Q: A tryptophan sits on a helix of Cmr5, the CRISPR type III-B/RAMP module-associated protein from Cyanobacteriota, in a site otherwise rich in charged side chains. How do changes to an antibody Fv fare against this surface?

The target is: MSFDPRTIGKPVYESLQGLRDEQEQNQGDEAKRKERLKEQKNQAVELYTYIATWGLLRLKAEEKAISEDKKGKKQVVQEYFRCLETLVEQSKLSGTDGLNTLVGMDVDDYLGLTGLGLALAQEFSFWASAVYWDIKGGD

The starting Fv is: VH: EVQLVQSGAEVKKPGESLKISCKGSGYLANARGAGWVRQMPGKGLEWMGIIWLDSGVTRYSPSFQGQVTISADKSITTAYLQWSSLKASDTAMYYCARVGFGFRMDYWGQGTLVTVSS VL: DIVMTQTPLSSPVTLGQPASISCRSSQSVTNIFGFISLSWLQQRPGQPPRLLIYDGSKRASGVPDRFSGSGAGTDFTLKISRVEAEDVGVYYCMQTFQYPLTFGGGTKVEIK

Predicted structure:
């Protein structure tokens, strides 16, 4: 599991742009759409600190626990693990199997994945500013 | 390990309805989106539209807006392409593809040949 | 709509010789960050399309290194360094920069 940090910016940008595009095309209440975009931005900005504080395993458990009231936050966590899974190519990290995958890893693999995960989270935080440039952060 | 399996070839008459399917399997069957592409006999590729599997949100090429319906059933990882009233000009090969980062169509189904003749 | 124009329409090539396919877009498919939204697909006779190159120059999984992509902005090139019998087929460029997604008209590579 290795990557060149110069090459992960595009996948992250495209992932966040895709989430935003999907949300903006969703038919429905404009206020709800803006709320979801704000949730997406806030979660993307906070990923690094969350993983650095609580770890990947806790974040994956949070993905399952996030209520539909905070769907924008859940979407970002799901997309984060989809990106991470793609970067490692062989892990079942996305979806419901991801928690079992992380629990079952040996220590060296888990620590290596966590390092990659932190680098990916830094990219999410950075590109969130570009993708959600017009959305005010925070609540 | 990602496989997209489309429903079988169809021979139809003008005015009939049709719904064809594209089922994904393997680790990456949880793609964010599925796209549909038409290839008329002896011609190139035409993008028809996309569905985002989690939300059901669709986007159509202007040429196909109102002409077909794209839908999905996420619980069985299946996307659909549907006509309410086929025309002879709908005779073509129809491909589905998994939509990855940057709207890349990285895995493709085998195609479904639809023949519409009176 | 972004129009994608491929040249040549047909490229007969002697086995083991190089092939070069051009694709031009009617407007830039590269964003302000330098991200290129252009892919190359291969369609062998009787088969579905297959992703060869994405992001202008990156080879998809399982694609031999004799295939290379280059270019930016509006001008892109797919090169096959040494054409093999299995490379016969039609090659398409595709932009994914904006809706609607659009393909080039295709370039047929054949052995002659």
């Amino acid at each position: 599991m290795s990557f060149d940090p110069r090459t992960i910016g595009k996948p992250v940008y495209e992932s966040l742009q895709g989430l935003r595009d999907e949300q903006e095309q969703n038919q429905g209440d404009e206020a709800k759409r803006k709320e979801r975009l704000k949730e997406q931005k806030n979660q993307a900005v906070e990923l690094y600190t969350y993983i650095a504080t609580w770890g990947l395993l806790r974040l994956k458990a949070e993905e399952k626990a996030i209520s539909e009231d905070k769907k924008g936050k859940k979407q970002v966590v799901q997309e984060y693990f989809r990106c991470l899974e793609t970067l490692v190519e062989q892990s079942k990290l996305s979806g419901t199997d991801g928690l079992n995958t992380l629990v079952g890893m040996d220590v060296d693999d888990y620590l290596g994945l966590t390092g990659l995960g932190l680098a990916l989270a830094q990219e999410f935080s950075f590109w969130a500013s570009a993708v959600y440039w017009d959305i005010k952060g925070g609540d | 390990e990602v496989q997209l399996v489309q429903s079988g070839a169809e021979v139809k008459k003008p005015g009939e309805s049709l719904k064809i399917s594209c089922k994904g399997s393997g680790y990456l069957a949880n793609a964010r989106g599925a796209g549909w592409v038409r290839q008329m006999p002896g011609k190139g590729l035409e993008w028809m539209g996309i569905i985002w599997l989690d939300s059901g949100v669709t986007r159509y090429s202007p040429s196909f807006q109102g002409q077909v319906t794209i839908s999905a059933d996420k619980s069985i990882t299946t996307a659909y392409l549907q006509w309410s009233s086929l025309k002879a000009s709908d005779t073509a090969m129809y491909y589905c593809a998994r939509v990855g980062f940057g709207f890349r169509m990285d895995y493709w189904g085998q195609g479904t040949l639809v023949t519409v003749s009176s | 709509d972004i129009v994608m124009t491929q040249t040549p329409l047909s490229s007969p090539v002697t086995l083991g010789q190089p092939a070069s396919i051009s694709c031009r877009s009617s407007q830039s498919v590269t964003n302000i960050f330098g991200f290129i939204s252009l892919s190359w697909l291969q369609q062998r006779p009787g088969q579905p399309p297959r992703l060869l190159i994405y992001d202008g120059s990156k080879r998809a999984s399982g694609v031999p290194d004799r295939f290379s992509g280059s270019g930016a902005g509006t001008d892109f090139t797919l090169k096959i360094s040494r054409v093999e019998a299995e490379d016969v087929g039609v090659y398409y460029c595709m932009q994914t920069f904006q809706y609607p997604l659009t393909f080039g008209g295709g370039t047929k590579v054949e052995i002659k």

A: Every structure and every effect on binding here is computed rather than measured. Numbering is sequential along each chain. Antibody residues carry VH or VL, and unlabelled residues are the target's. Each mutant is built on and compared with the incumbent, the best design so far.

Q: What happens with VH R32N and VL F33V together?

A: VH R32 forms salt bridges with E22 and E79 and lies against the like-charged R82, while VL F33 rests on Y13 and the tryptophan, W127. The predicted loss is large, and the mutant cannot be placed reliably on the target. Losing the charge, the aromatic ring or both could be responsible.

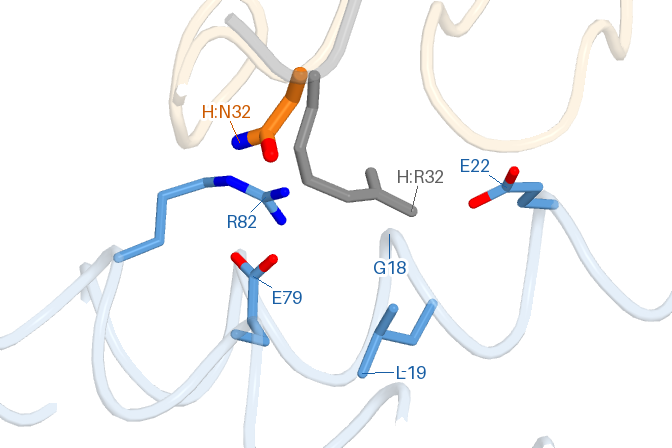
VH R32N is shown near E22, E79 and R82, with the old side chain gray, the new one orange and target residues blue. Each close-up shows one of several predicted models, with close polar atoms joined by dashes; the text goes by what most predictions agree on, which may be fewer bonds.

Q: And VH R104N with VL F35E?

A: VH R104 pairs with E14, close to the positive K10. VL F35 nestles against G9, K10, Y13 and W127. Computed binding goes down sharply, leaving no trustworthy complex to inspect. A carboxylate probably suits that aromatic patch poorly, though the missing arginine may also count.

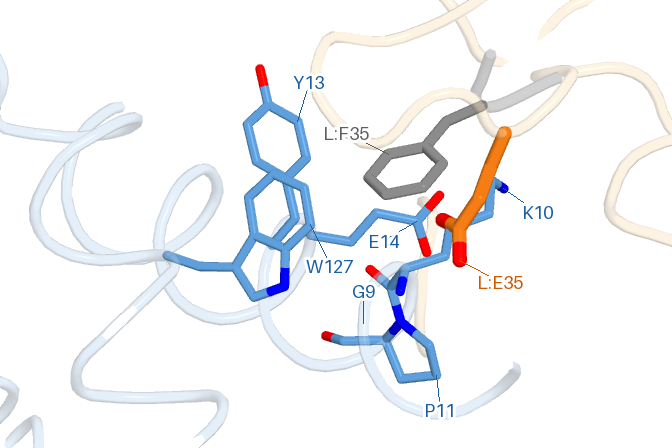
VL F35E is shown among G9, K10, Y13 and W127.

Q: What about tyrosines, as VH F101Y with VL D55Y?

A: VH F101 contacts C83 and T86, and VL D55 makes a salt bridge with K10, near E14. The predicted effect is strongly negative. The new geometry is uncertain, but tyrosine cannot replace the aspartate's charge, and the added hydroxyl at VH 101 may be hard to accommodate.

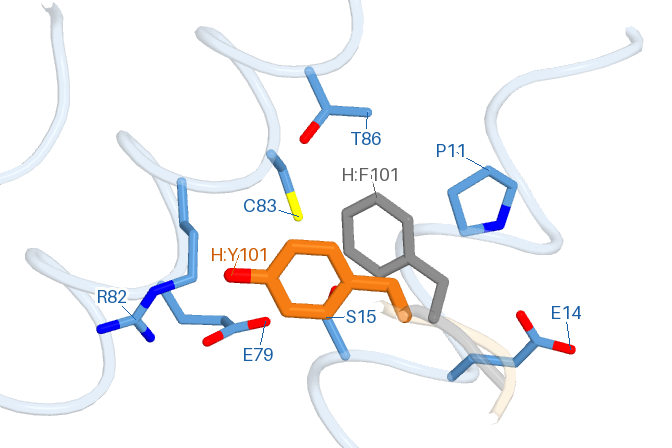
VH F101Y appears with nearby residues including P11, S15, C83 and T86.

Q: What does VL F35K do alone?

A: It replaces the ring lying against G9, K10, Y13 and W127, and predicted affinity is far lower. No dependable binding mode emerges. Lysine presumably gives up aromatic packing while bringing a positive charge close to K10. Together with the glutamate result, this suggests that the patch prefers a nonpolar ring to either charge.

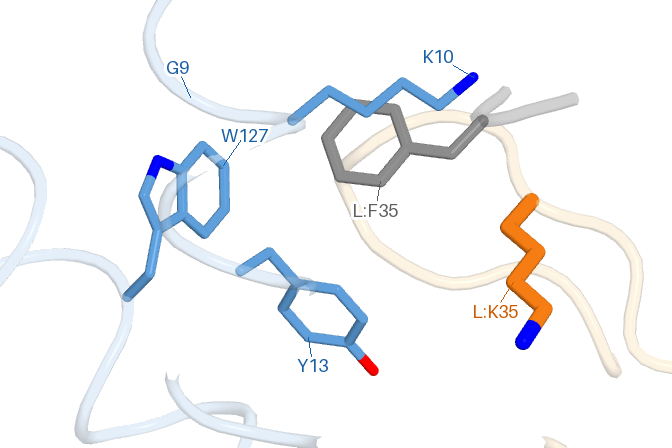
VL F35K is drawn beside G9, K10, Y13 and W127.

Q: And VH R32H by itself?

A: This arginine is the one reaching E22 and E79. The change is predicted to weaken binding greatly, with no clear placement for the antibody. Histidine is shorter and mostly neutral, so arginine's reach and charge are the likely missing ingredients, as they would be with asparagine.

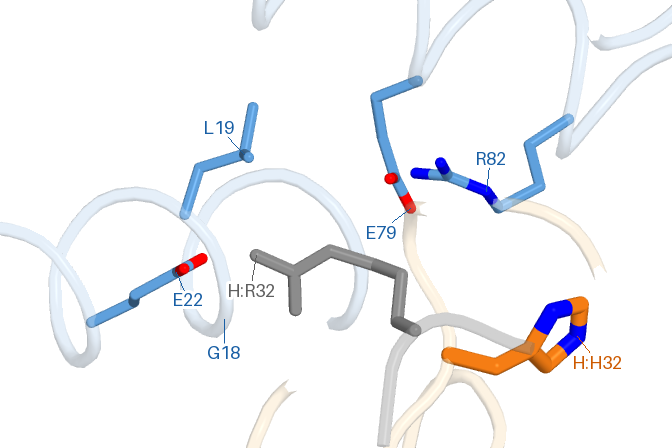
VH R32H is shown with E22, E79 and R82 around it.

Q: How does VH F101L/F103Y fare?

A: In this loop, CDR-H3, VH F101 sits against C83 and T86, while VH F103 only grazes D21. The result is a predicted gain, and the mutant becomes the incumbent. VH L101 now rests on P11, E14 and S15, and VH Y103 hydrogen-bonds to D21. VH W52 picks up Q25, while VH Y27 leaves K92, VH V57 leaves N26 and VH R32 loses its bridge to E22. The new hydroxyl plausibly suits the carboxylate, and leucine may fit the helix more snugly, but neither can be credited separately.

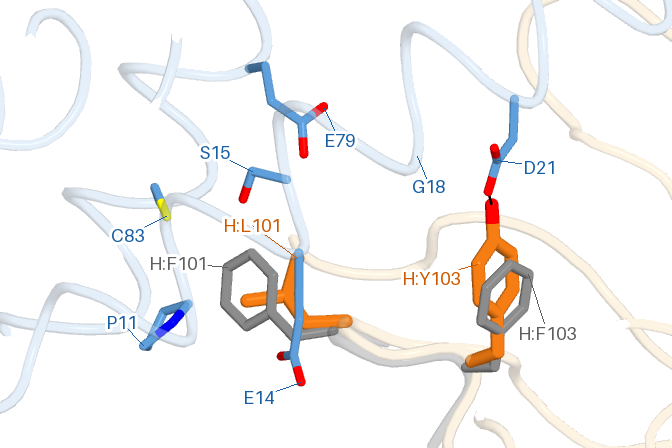
VH F101L/F103Y is shown with P11, E14, S15, D21 and C83.

Q: What follows from VH S55N/Y103K?

A: VH S55 hydrogen-bonds to E22, as VH Y103 does to D21. Computed binding goes down steeply, and the complex is too uncertain to read. Lysine might seem a natural partner for D21, but tyrosine's shape may matter more, or asparagine may disturb the E22 contact.

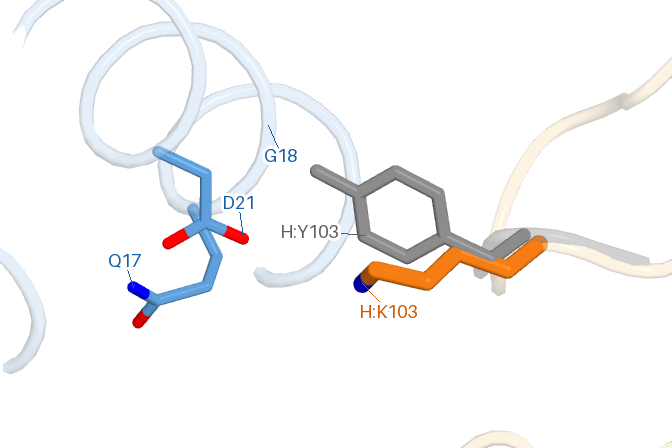
VH Y103K appears beside Q17, G18 and D21.

Q: What about VH D54W with VL F33K?

A: VH D54 forms a salt bridge with R82, and VL F33 covers Y13, W127 and A130. A large predicted loss follows, without a credible bound structure. Tryptophan could crowd R82, and lysine is probably a poor substitute for a ring on that nonpolar surface.

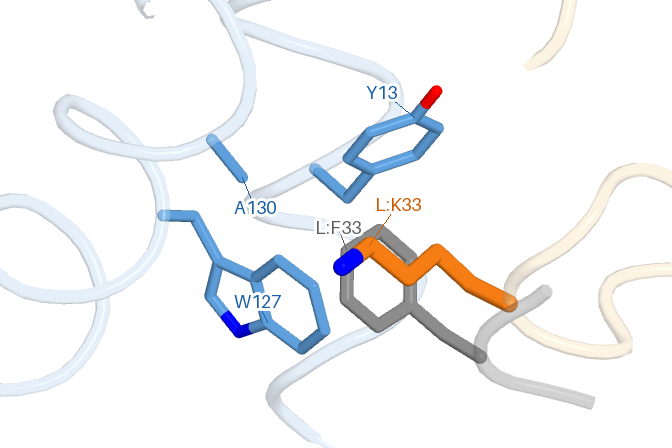
VL F33K is drawn with Y13, W127 and A130.

Q: And VH R104H with VL F35E?

A: VH R104 still pairs with E14, and VL F35 touches K10, Y13 and W127. Predicted affinity is much lower, and the new contacts cannot be assigned. Both mutants carrying this glutamate fare badly, consistent with a need for the ring, although both also remove the arginine.

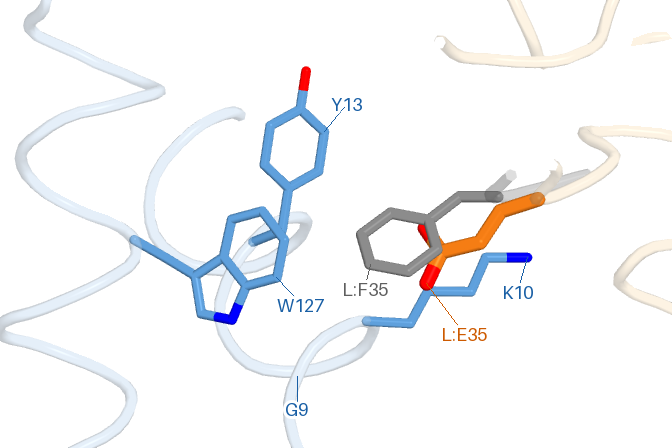
VL F35E is shown next to G9, K10, Y13 and W127.

Q: What comes of VH N30H with VL D55W?

A: VH N30 hydrogen-bonds to T86 in the incumbent, and VL D55 pairs with K10. The pair is predicted to weaken binding severely, and no convincing arrangement results. Again a bulky aromatic replaces the acidic partner of K10, a plausible cause, though the histidine may contribute.

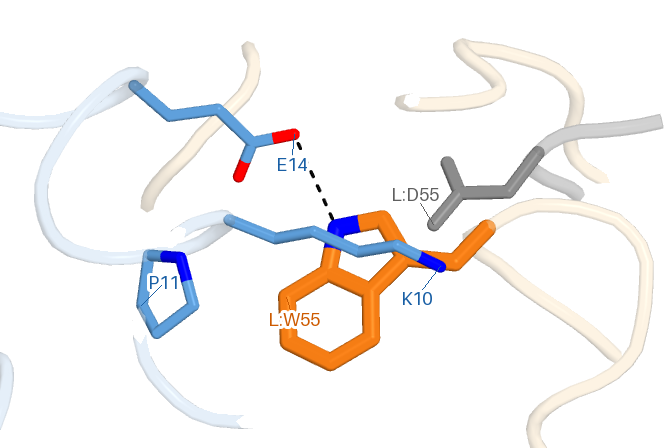
VL D55W appears near K10, P11 and E14.

Q: What does VH L28G do?

A: VH L28, in CDR-H1, has no consistent contact with the target. The predicted effect is positive, so the change is carried forward. Glycine makes no lasting contact either, but VH A29 now leans on R82, VH R32 fits against E79 and VH V57 regains N26. The benefit seems indirect, perhaps because glycine lets the loop settle differently.

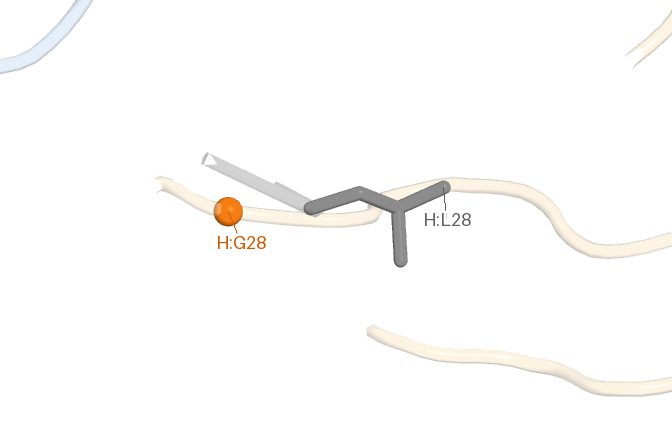
VH L28G is shown with no target residue close enough to draw.

Q: How about VH R32F/D54Y?

A: VH R32 and VH D54 form salt bridges with E79 and R82 respectively. Computed binding goes far down, with the antibody's position left in doubt. Neither ring can supply those charges, and losing the arginine may be enough, judging from VH R32H.

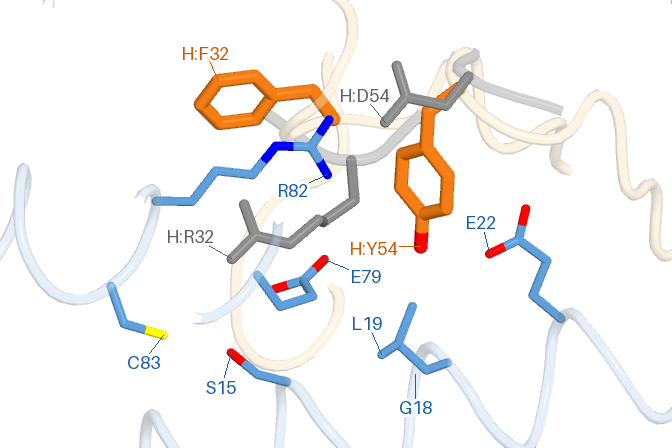
VH R32F/D54Y is drawn among residues including E22, E79 and R82.

Q: And VH N30R/R104K?

A: VH N30 hydrogen-bonds to T86, and VH R104 bridges to E14. This is a predicted loss, though a less drastic one, and the incumbent stays. VH R30 touches T86 without the hydrogen bond, VH K104 keeps the salt bridge, and VH R32 no longer fits closely against E79. That hints at a disturbed CDR-H1, without clearing the lysine.

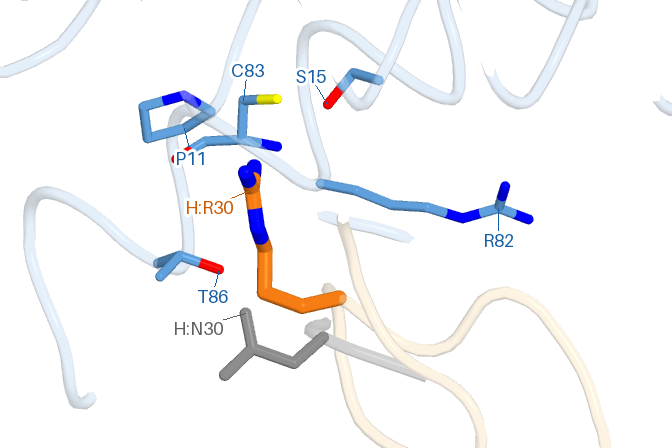
VH N30R appears with R82, C83 and T86.

Q: What happens with VH A29V/G102L?

A: VH A29 lies against R82 and E85, while VH G102 just brushes E14. The predicted effect is heavily negative, and there is no reliable structure to explain it. Both changes add bulk where room may be scarce, and leucine could also restrict a backbone shape that glycine allows.

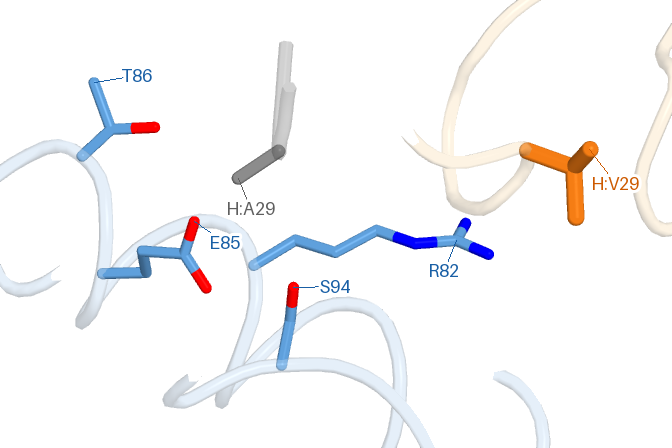
VH A29V is shown beside R82, E85, T86 and S94.

Q: What about VH G33Y/D54S?

A: VH G33 has no persistent target contact, and VH D54 holds the salt bridge with R82. Predicted affinity is higher, and both changes are kept. VH Y33 only skims G18, as VH S54 does E22. VH W52 gains a hydrogen bond to the backbone of G18, while VH A29 leaves R82 and E85 and VH N30 loses its bond to T86. The new side chains' contacts do not explain the gain, so a shift in the neighbouring loops may be responsible. The R82 salt bridge appears dispensable, at least in this combination.

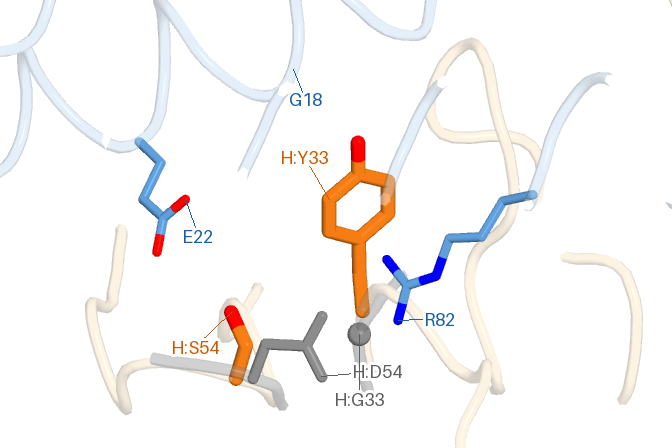
VH G33Y/D54S is drawn with G18, E22 and R82.

Q: Which design comes out best overall?

A: The one carrying VH L28G/G33Y/D54S/F101L/F103Y, with VL unchanged. Its predicted binding is far stronger than that of the start, and its interface is modelled with confidence.

Its sequence is: VH: EVQLVQSGAEVKKPGESLKISCKGSGYGANARYAGWVRQMPGKGLEWMGIIWLSSGVTRYSPSFQGQVTISADKSITTAYLQWSSLKASDTAMYYCARVGLGYRMDYWGQGTLVTVSS VL: DIVMTQTPLSSPVTLGQPASISCRSSQSVTNIFGFISLSWLQQRPGQPPRLLIYDGSKRASGVPDRFSGSGAGTDFTLKISRVEAEDVGVYYCMQTFQYPLTFGGGTKVEIK

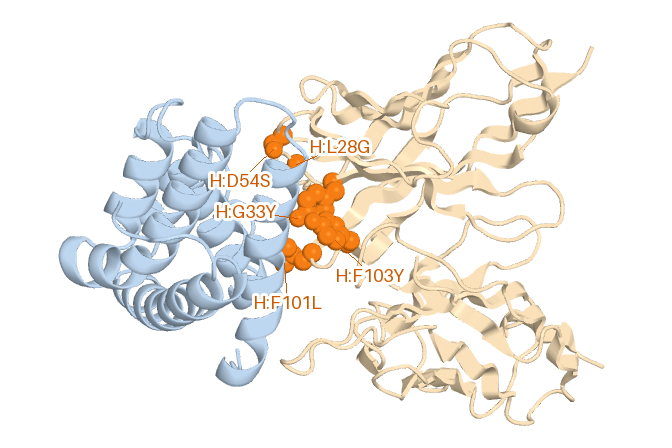
The whole final complex shows the target in pale blue, the binder in pale orange and side chains that differ from the start as orange spheres.

Q: So what does this target want from a binder?

A: The predictions favor aromatic rings at VL 33 and VL 35 over Y13 and W127, and complementary charges elsewhere: VH R32 for E79, VH R104 for E14 and VL D55 for K10. The evidence is firmest for VL F35 and VH R32, where single changes bring large predicted losses.

They also favor leucine at VH 101 against P11, E14 and S15, together with tyrosine at VH 103 bonding to D21. VH W52 spreads its ring across D21, E22 and Q25, while small polar side chains supply hydrogen bonds, VH S55 to E22 and VH N30 to E85 and S94. Positions with little direct contact count too, with glycine preferred at VH 28 and the VH Y33/S54 pair preferred as a unit.

The predictions argue against putting charges on the aromatic patch or replacing VH R32 with a shorter or neutral residue. Less certainly, since these changes come only in pairs, they disfavor large rings at VH 54 and VL 55 and added bulk at VH 29, VH 30 and VH 102.